User: What is the target, and where does the binder sit on it?

Reply: The target is a GYD domain-containing protein from the Terrabacteria group. The site combines a largely nonpolar helix face with neighbouring strands, and a 67-residue minibinder lays two helices against it. All structures and binding effects here are computed predictions, not measurements.

User: These are the starting sequences.

Target: MALYLYQLSYTADSWKAQIQSPQDVRERVAAAGEKLGGRVVHIWYSMGEYDLVAILEYPDTVTIAAASMMILAGGALKAGKTTPLLTIEDGMEALRKAGEAAGLYKPSM

Binder: SIFLGFGRPLNPREQRIEDRAMEEAFDIIDDFERYANANGGEVDQEYAQRSERRVMRVVDAAKAEIA

The two are predicted to dock like this:
């Protein structure tokens, strides 16, 4: 399982429908992920370029690709962006590996 | 290896293969998302299916090279 940041914006038509019948957005996002073996870790409305920000968990790269393409092709979103995430533990391991590589790399210019 | 779904550590050569595959796969995803964003969410479903297949091919090729 891997973690992803997903940022999305709804179309005007989608917003209109949601305003007319407000529902917990976690249910819609969870239902989409369920079909692909994914889940929502956290989700928030956002006040900026994007309307909603989610932390998603999916089993692998092909699965998150399918999820992004299916969701965008579904027509409710005018924008979406997927960013793969590292845990802090994985990030610290990456830093350790970079330190080993940097010890071998000499920027002699 | 969480990005390719291997349940074991990768050696340095295998890790380079995974890193290239992940970068290539996310280039495809990014290209598709930029296309969708530029078209206000109007998405050709055949293009979405082709993009998904391209990601699958990248991942499958990397798995085969490592195996």
């Amino acid at each position: 399982m891997a973690l992803y940041l997903y940022q999305l914006s709804y179309t005007a038509d989608s917003w209109k429908a949601q305003i007319q019948s407000p529902q917990d957005v976690r249910e819609r996002v969870a239902a989409a992920g369920e079909k692909l073996g994914g889940r929502v870790v956290h989700i928030w409305y956002s006040m900026g370029e994007y309307d909603l920000v989610a932390i998603l968990e999916y089993p692998d790269t092909v699965t998150i690709a399918a999820a992004s393409m299916m969701i965008l092709a579904g027509g409710a979103l005018k924008a979406g962006k997927t960013t793969p995430l590292l845990t802090i533990e994985d990030g610290m391991e990456a830093l350790r590996k970079a330190g080993e590589a940097a010890g071998l790399y000499k920027p002699s210019m | 290896s969480i990005f390719l779904g291997f349940g074991r550590p990768l050696n340095p050569r295998e890790q380079r293969i995974e890193d290239r595959a992940m970068e290539e796969a996310f280039d495809i995803i990014d290209d598709f998302e930029r296309y969708a964003n530029a078209n206000g969410g109007e998405v050709d479903q055949e293009y979405a299916q082709r993009s998904e297949r391209r990601v699958m091919r990248v991942v499958d090729a990397a798995k085969a090279e490592i195996a």

Each design is compared with the template, the best binder so far. What does Ile2Asp + Gln45Leu do?

Reply: Binder Ile2, in the opening loop, grazes target Met1, Pro59, Asp60 and Asp90, while Gln45, in the second helix, brushes target Ala73. Predicted affinity decreases. No reliable pose emerges. Aspartate may be unwelcome near the target's acidic residues, but either mutation could be responsible.

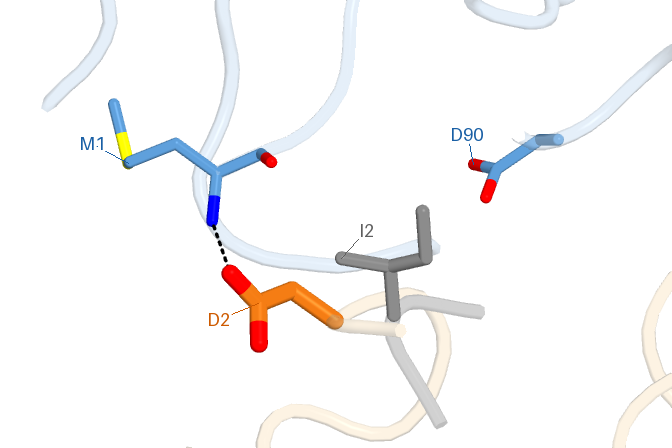
Binder Ile2Asp near target Met1 and Asp90, with the old side chain gray, the new one orange and target residues blue. Throughout, dashed lines are the polar contacts of just the one model drawn; the discussion ignores those that don't recur across predictions.

User: What about Ile29Asn + Met56Phe?

Reply: Ile29, in the binder's first helix, rests on target Ala65, and Met56, in the second, on target Val62. The pair is expected to hurt badly, and the binder's placement becomes uncertain. Asparagine puts a polar amide against a nonpolar patch, and a rigid ring may not fit where flexible methionine does.

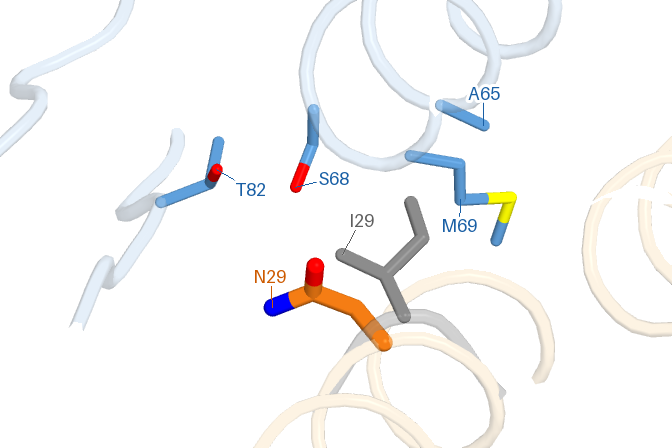
Binder Ile29Asn overlaid on the template's pose, with target Ala65, Ser68, Met69 and Thr82.

User: And Phe26Met + Val43Ser?

Reply: Binder Phe26, in the first helix, lies against target Tyr4, Thr61 and Pro84. Val43, in the loop between the binder's helices, covers target Leu72 and Ala73. Predicted affinity falls sharply. There is no dependable pose to inspect, but losing an aromatic ring and a nonpolar loop contact plausibly weakens separate parts of the interface.

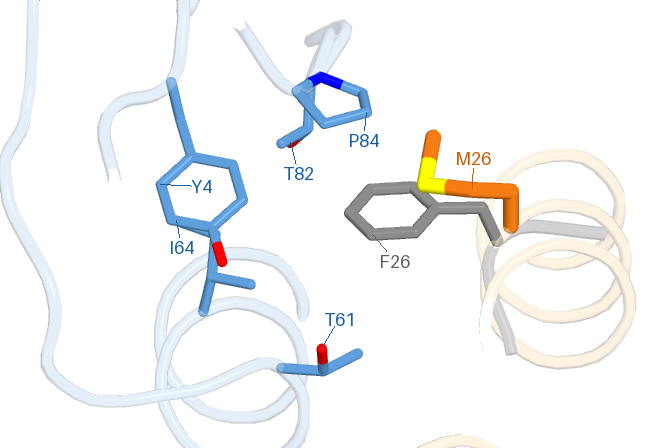
Binder Phe26Met overlaid on the template's pose, with target Tyr4, Thr61 and Pro84.

User: How does Phe32Val + Gly40Tyr fare?

Reply: Binder Phe32 reaches from the first helix to target Met69 and Leu72, while loop residue Gly40 skims target Thr11, Leu77 and Lys78. This design is expected to bind far more weakly, and its position is unresolved. Valine probably cannot span the ring's reach, and tyrosine may strain a turn suited to glycine.

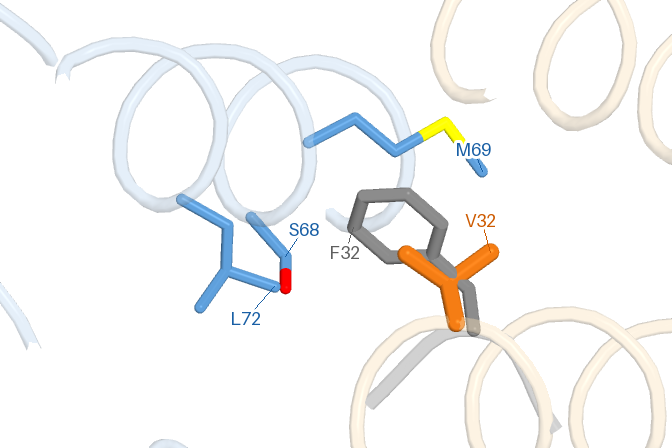
Binder Phe32Val beside target Ser68, Met69 and Leu72.

User: What happens with Ile29Lys alone?

Reply: This replaces the binder's contact with target Ala65, and predicted affinity decreases. No trustworthy contacts can be read. Both lysine here and asparagine earlier bring polar groups to the position, which suggests that this patch prefers a hydrocarbon side chain.

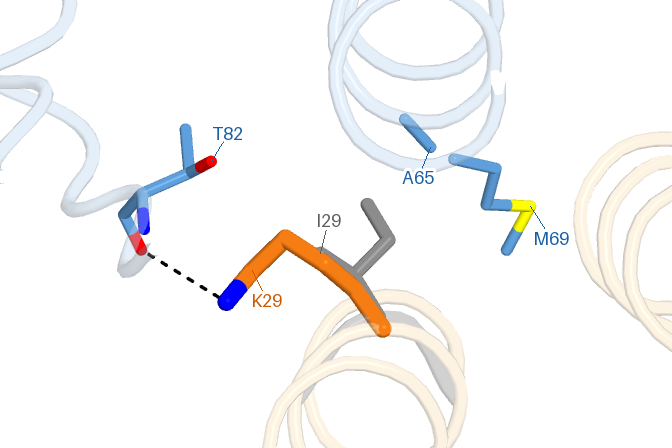
Binder Ile29Lys beside target Ala65, Met69 and Thr82.

User: What about Val43Ile + Ala48Gly?

Reply: Binder Val43 sits on target Leu72 and Ala73, and Ala48, in the second helix, lightly touches target Met69 and Ala73. A large decrease in predicted affinity follows, with no settled pose. Isoleucine's extra carbon might crowd the loop contact, or glycine might destabilize the helix.

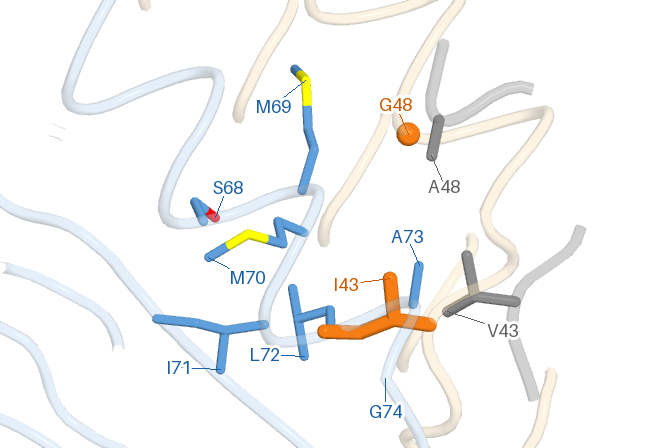
Binder Val43Ile + Ala48Gly overlaid on the template's pose, with target Met69, Leu72 and Ala73.

User: And Glu33Tyr?

Reply: Glu33, in the binder's first helix, hydrogen-bonds to target Ser68 and to both the side chain and backbone of Thr82, while lying along target Gly80, Lys81 and Thr82. The mutation is expected to hurt greatly. The binder cannot be placed reliably, probably because a bulky phenol cannot reproduce the carboxylate's bridge between helix and strand.

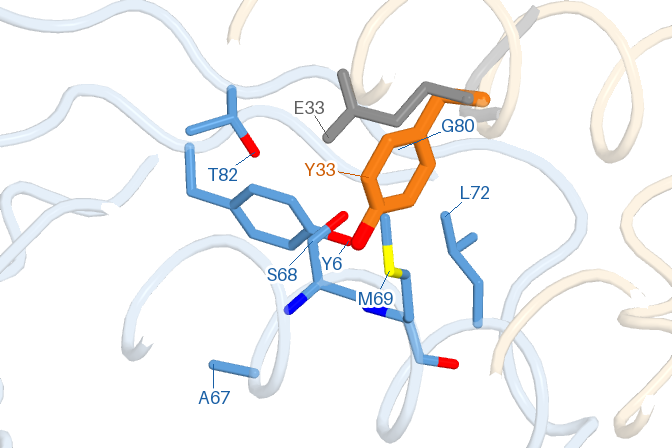
Binder Glu33Tyr overlaid on the template's pose, with target Tyr6, Ser68, Gly80 and Thr82.

User: What does Glu33Arg do there?

Reply: It replaces the same glutamate, bonded to target Ser68 and Thr82. Predicted affinity drops steeply, leaving no credible pose. Arginine is long and polar, but it donates hydrogen bonds where glutamate accepts them, so the site appears to need an acceptor.

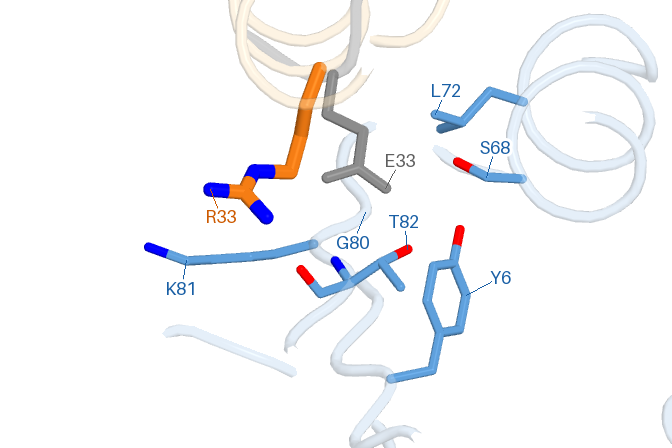
Binder Glu33Arg overlaid on the template's pose, with target Ser68, Lys81 and Thr82.

User: How about Ile2Asn + Val59Met?

Reply: Binder Ile2 makes only glancing contacts around target Met1, and Val59, in the second helix, leans on target Val62. Predicted affinity increases, and this design becomes the template. Binder Asn2 brushes target Met1, Ala2 and Pro59, while Met59 reaches target Thr61 as well as Val62. Elsewhere, binder Phe3 gains contact with target Ala2 and Tyr4, and binder Met22 with target Thr61. Better seating of the opening loop may contribute, though neither mutation can be credited alone.

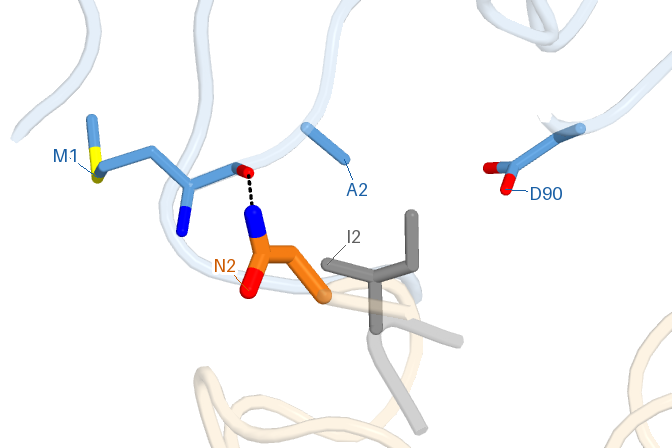
Binder Ile2Asn near target Met1, Ala2 and Asp90.

User: What does Gln45His + Met56Leu do to this template?

Reply: Binder Gln45 just reaches target Ala73, and Met56 lies on target Val62. The combination is expected to hurt severely, and the pose is uncertain. Branched leucine may fit less well than methionine, but the contacts do not explain so large an effect.

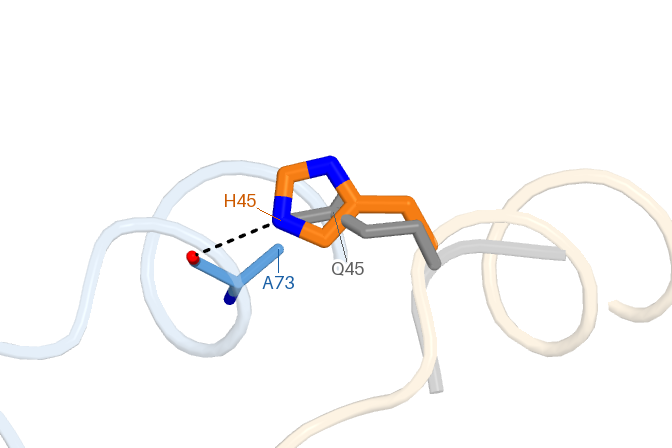
Binder Gln45His near target Ala73.

User: And Phe3Asp + Ile29Ala?

Reply: In the binder's opening loop, Phe3 nestles among target Ala2, Tyr4, Pro84 and Leu86, with its backbone hydrogen-bonded to target Thr61. Binder Ile29 covers target Ala65. Predicted affinity is far lower, and no clear arrangement emerges. Both mutations remove nonpolar surface, and aspartate probably pays a further price for entering a greasy patch.

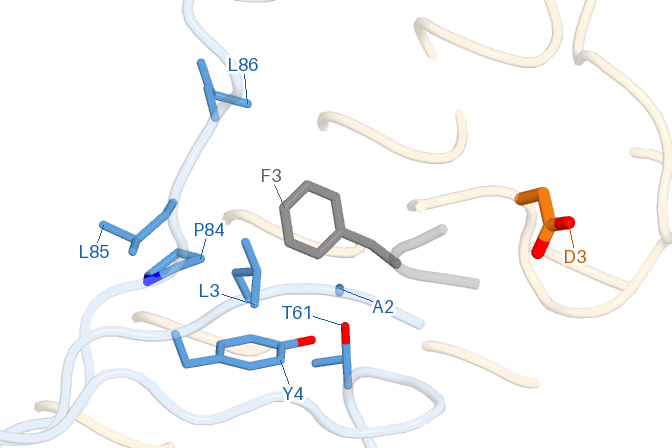
Binder Phe3Asp overlaid on the template's pose, with target Ala2, Tyr4, Pro84 and Leu86.

User: What about Val55Ile?

Reply: Val55, in the binder's second helix, meets target Val62 and Ala65. Predicted affinity decreases greatly. With no reliable pose the cause is an inference, but the helices may fit too closely here to admit even one more carbon.

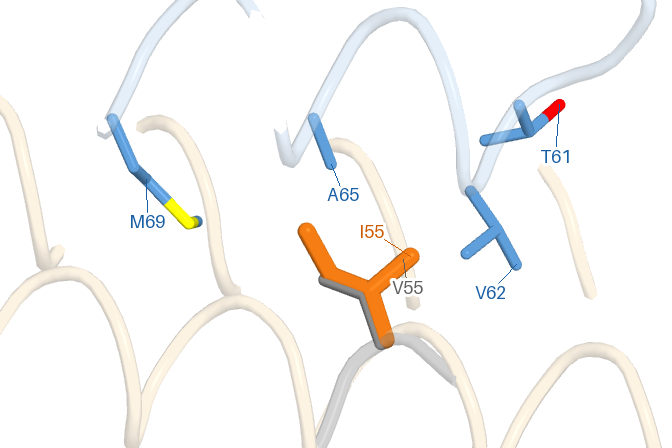
Binder Val55Ile overlaid on the template's pose, with target Thr61, Val62, Ala65 and Met69.

User: How does Phe3Asp + Glu33Ala fare?

Reply: Binder Phe3 occupies the patch around target Tyr4 and Pro84, and Glu33 bonds to target Ser68 and Thr82. Changing both is expected to hurt heavily. The binder has no well-defined placement, plausibly because it loses an aromatic anchor and a polar anchor together, though their shares cannot be separated.

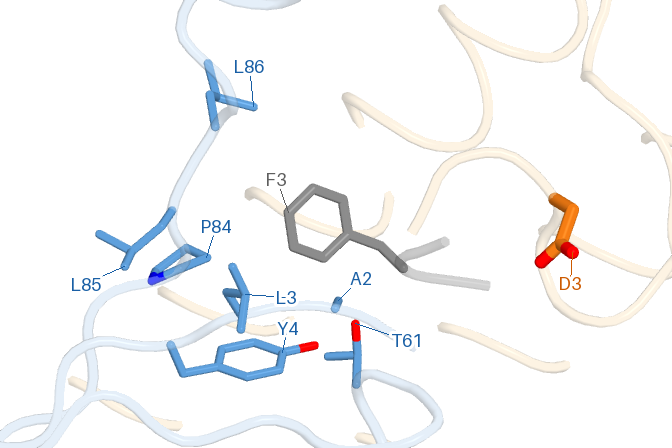
Binder Phe3Asp overlaid on the template's pose, with target Tyr4, Thr61, Pro84 and Leu86.

User: And Glu52Leu?

Reply: Glu52, in the binder's second helix, rests against target Ala66. The mutation is expected to help, and it joins the template. Binder Leu52 keeps that contact and adds target Ala65 and Met69. Leucine likely suits this nonpolar surface better than a carboxylate, which is costly to shield from water.

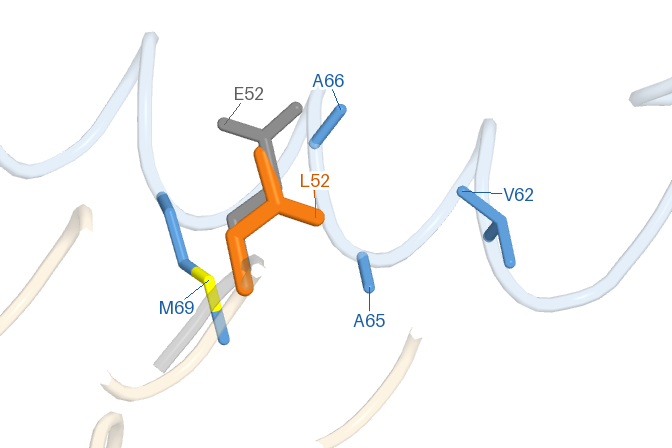
Binder Glu52Leu beside target Val62, Ala65, Ala66 and Met69.

User: What happens with Ala48Ser + Leu52Ser?

Reply: Binder Ala48 now grazes target Met69, and Leu52 covers target Ala65, Ala66 and Met69. Predicted affinity falls a long way, with no dependable pose. Small, polar serines probably leave that surface poorly covered, and they also favor a helix less than the residues they replace.

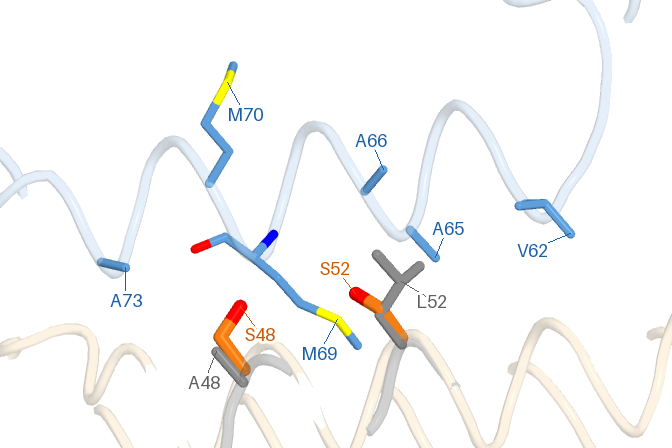
Binder Ala48Ser + Leu52Ser overlaid on the template's pose, with target Ala65, Ala66, Met69 and Ala73.

User: What about Asn2Asp?

Reply: Binder Asn2 lightly touches target Met1, Ala2 and Pro59. Predicted affinity is essentially unchanged, so the template keeps asparagine. The aspartate hydrogen-bonds to the backbone of target Met1, perhaps too peripheral a bond to matter. This tolerance hints that Gln45Leu was the liability in Ile2Asp + Gln45Leu, although the template has since changed.

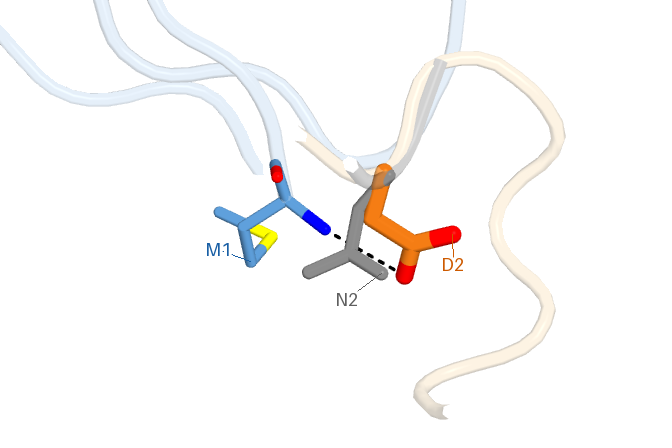
Binder Asn2Asp near target Met1.

User: And Asn37Glu + Met59Val?

Reply: Asn37, in the binder's first helix, touches target Ala79 and hydrogen-bonds to the backbone of target Gly80. Binder Met59 lies on target Thr61 and Val62. Predicted affinity increases, making this the template. The restored binder Val59 holds methionine's contacts, while Glu37 stays on target Ala79 but loses the hydrogen bond and sits near the like charge of target Glu49. Binder Phe26 also loses target Thr61, binder Val55 loses target Val62, and binder Gly41 gives up its backbone bond to target Lys78. These contacts do not explain the gain.

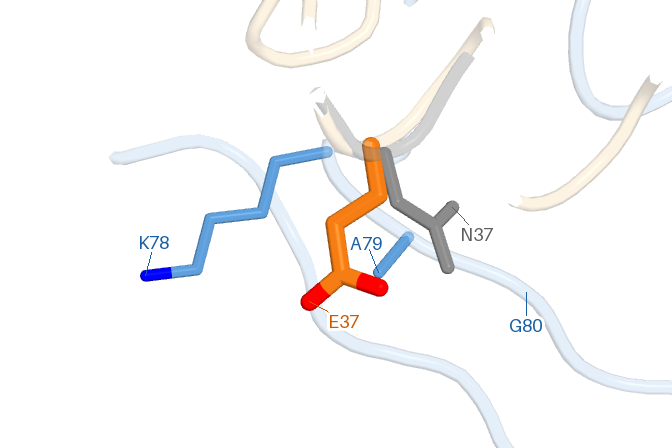
Binder Asn37Glu beside target Lys78, Ala79 and Gly80.

User: What does Glu33Arg do on this template?

Reply: Binder Glu33 still bridges target Ser68 and Thr82. Once again, arginine is expected to hurt badly, and no reliable pose remains. The changes elsewhere apparently cannot compensate for losing the carboxylate's hydrogen bonds.

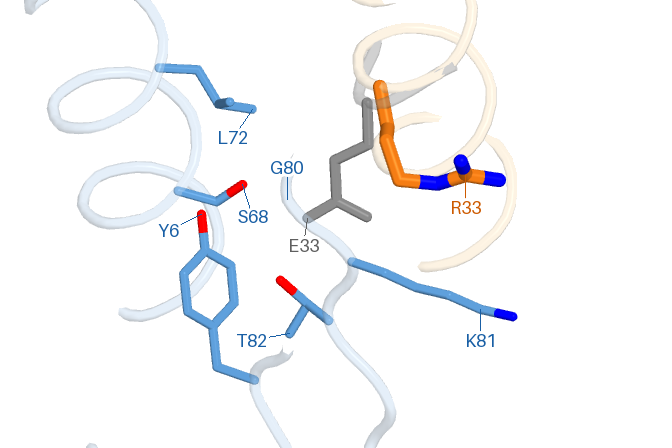
Binder Glu33Arg overlaid on the template's pose, with target Ser68, Gly80, Lys81 and Thr82.

User: How about Gly40Asp + Val43Trp?

Reply: In the binder's connecting loop, Gly40 skims target Thr11 and Lys78, and Val43 sits on target Leu72 and Ala73. Predicted affinity decreases sharply. Binder Asp40 only brushes target Lys78, and Trp43 keeps target Ala73 but loses Leu72. Farther away, binder Phe3 comes to rest against target Thr61, but loses their backbone-to-backbone bond and its contacts with target Ala2 and Tyr4. The altered loop, with its much larger side chain, may shift how the binder sits.

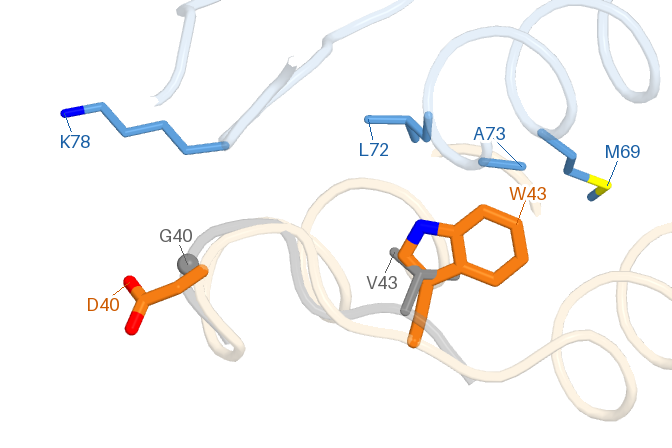
Binder Gly40Asp + Val43Trp beside target Met69, Leu72, Ala73 and Lys78.

User: Which design ranks highest overall?

Reply: It is the template carrying Ile2Asn + Asn37Glu + Glu52Leu relative to the start, with binder position 59 back at valine. Its predicted affinity is far higher than the starting design's, and its interface is modelled with confidence.

Sequence: SNFLGFGRPLNPREQRIEDRAMEEAFDIIDDFERYAEANGGEVDQEYAQRSLRRVMRVVDAAKAEIA

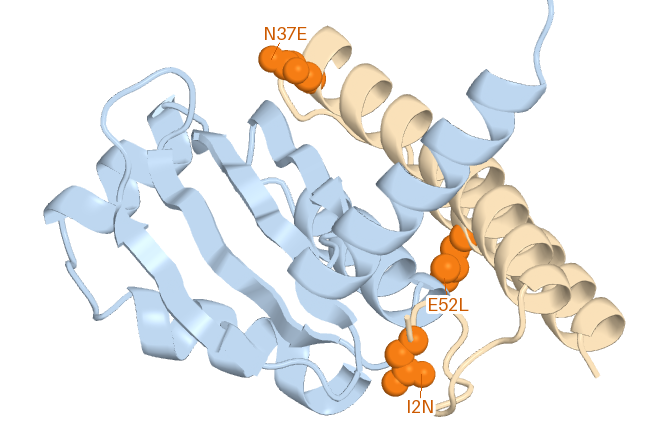
The whole final complex, with the target pale blue, the binder pale orange and side chains that differ from the start as orange spheres.

User: What does this target want from a binder?

Reply: The predictions favor a closely fitted nonpolar surface around a polar anchor. That anchor is binder Glu33, whose carboxylate bonds to target Ser68 and Thr82. Along the target helix, they favor binder Ile29 and Val55 over target Ala65, and leucine at binder position 52 across target Ala65, Ala66 and Met69. Single mutations support each of these choices.

Paired mutations give less direct support for aromatic binder Phe3 and Phe26 near target Tyr4 and Pro84, binder Phe32 on target Met69 and Leu72, compact binder Val43 on target Leu72 and Ala73, and flexible binder Met56 on target Val62. Binder position 2 accepts asparagine or aspartate, while binder Glu37 and Val59 are favored as a pair.

The predictions argue against replacing the anchoring glutamate, shrinking the aromatic side chains or putting polar groups on the nonpolar patches. They also caution against extra bulk at binder positions 43 and 55, since even the conservative Val55Ile is expected to hurt greatly.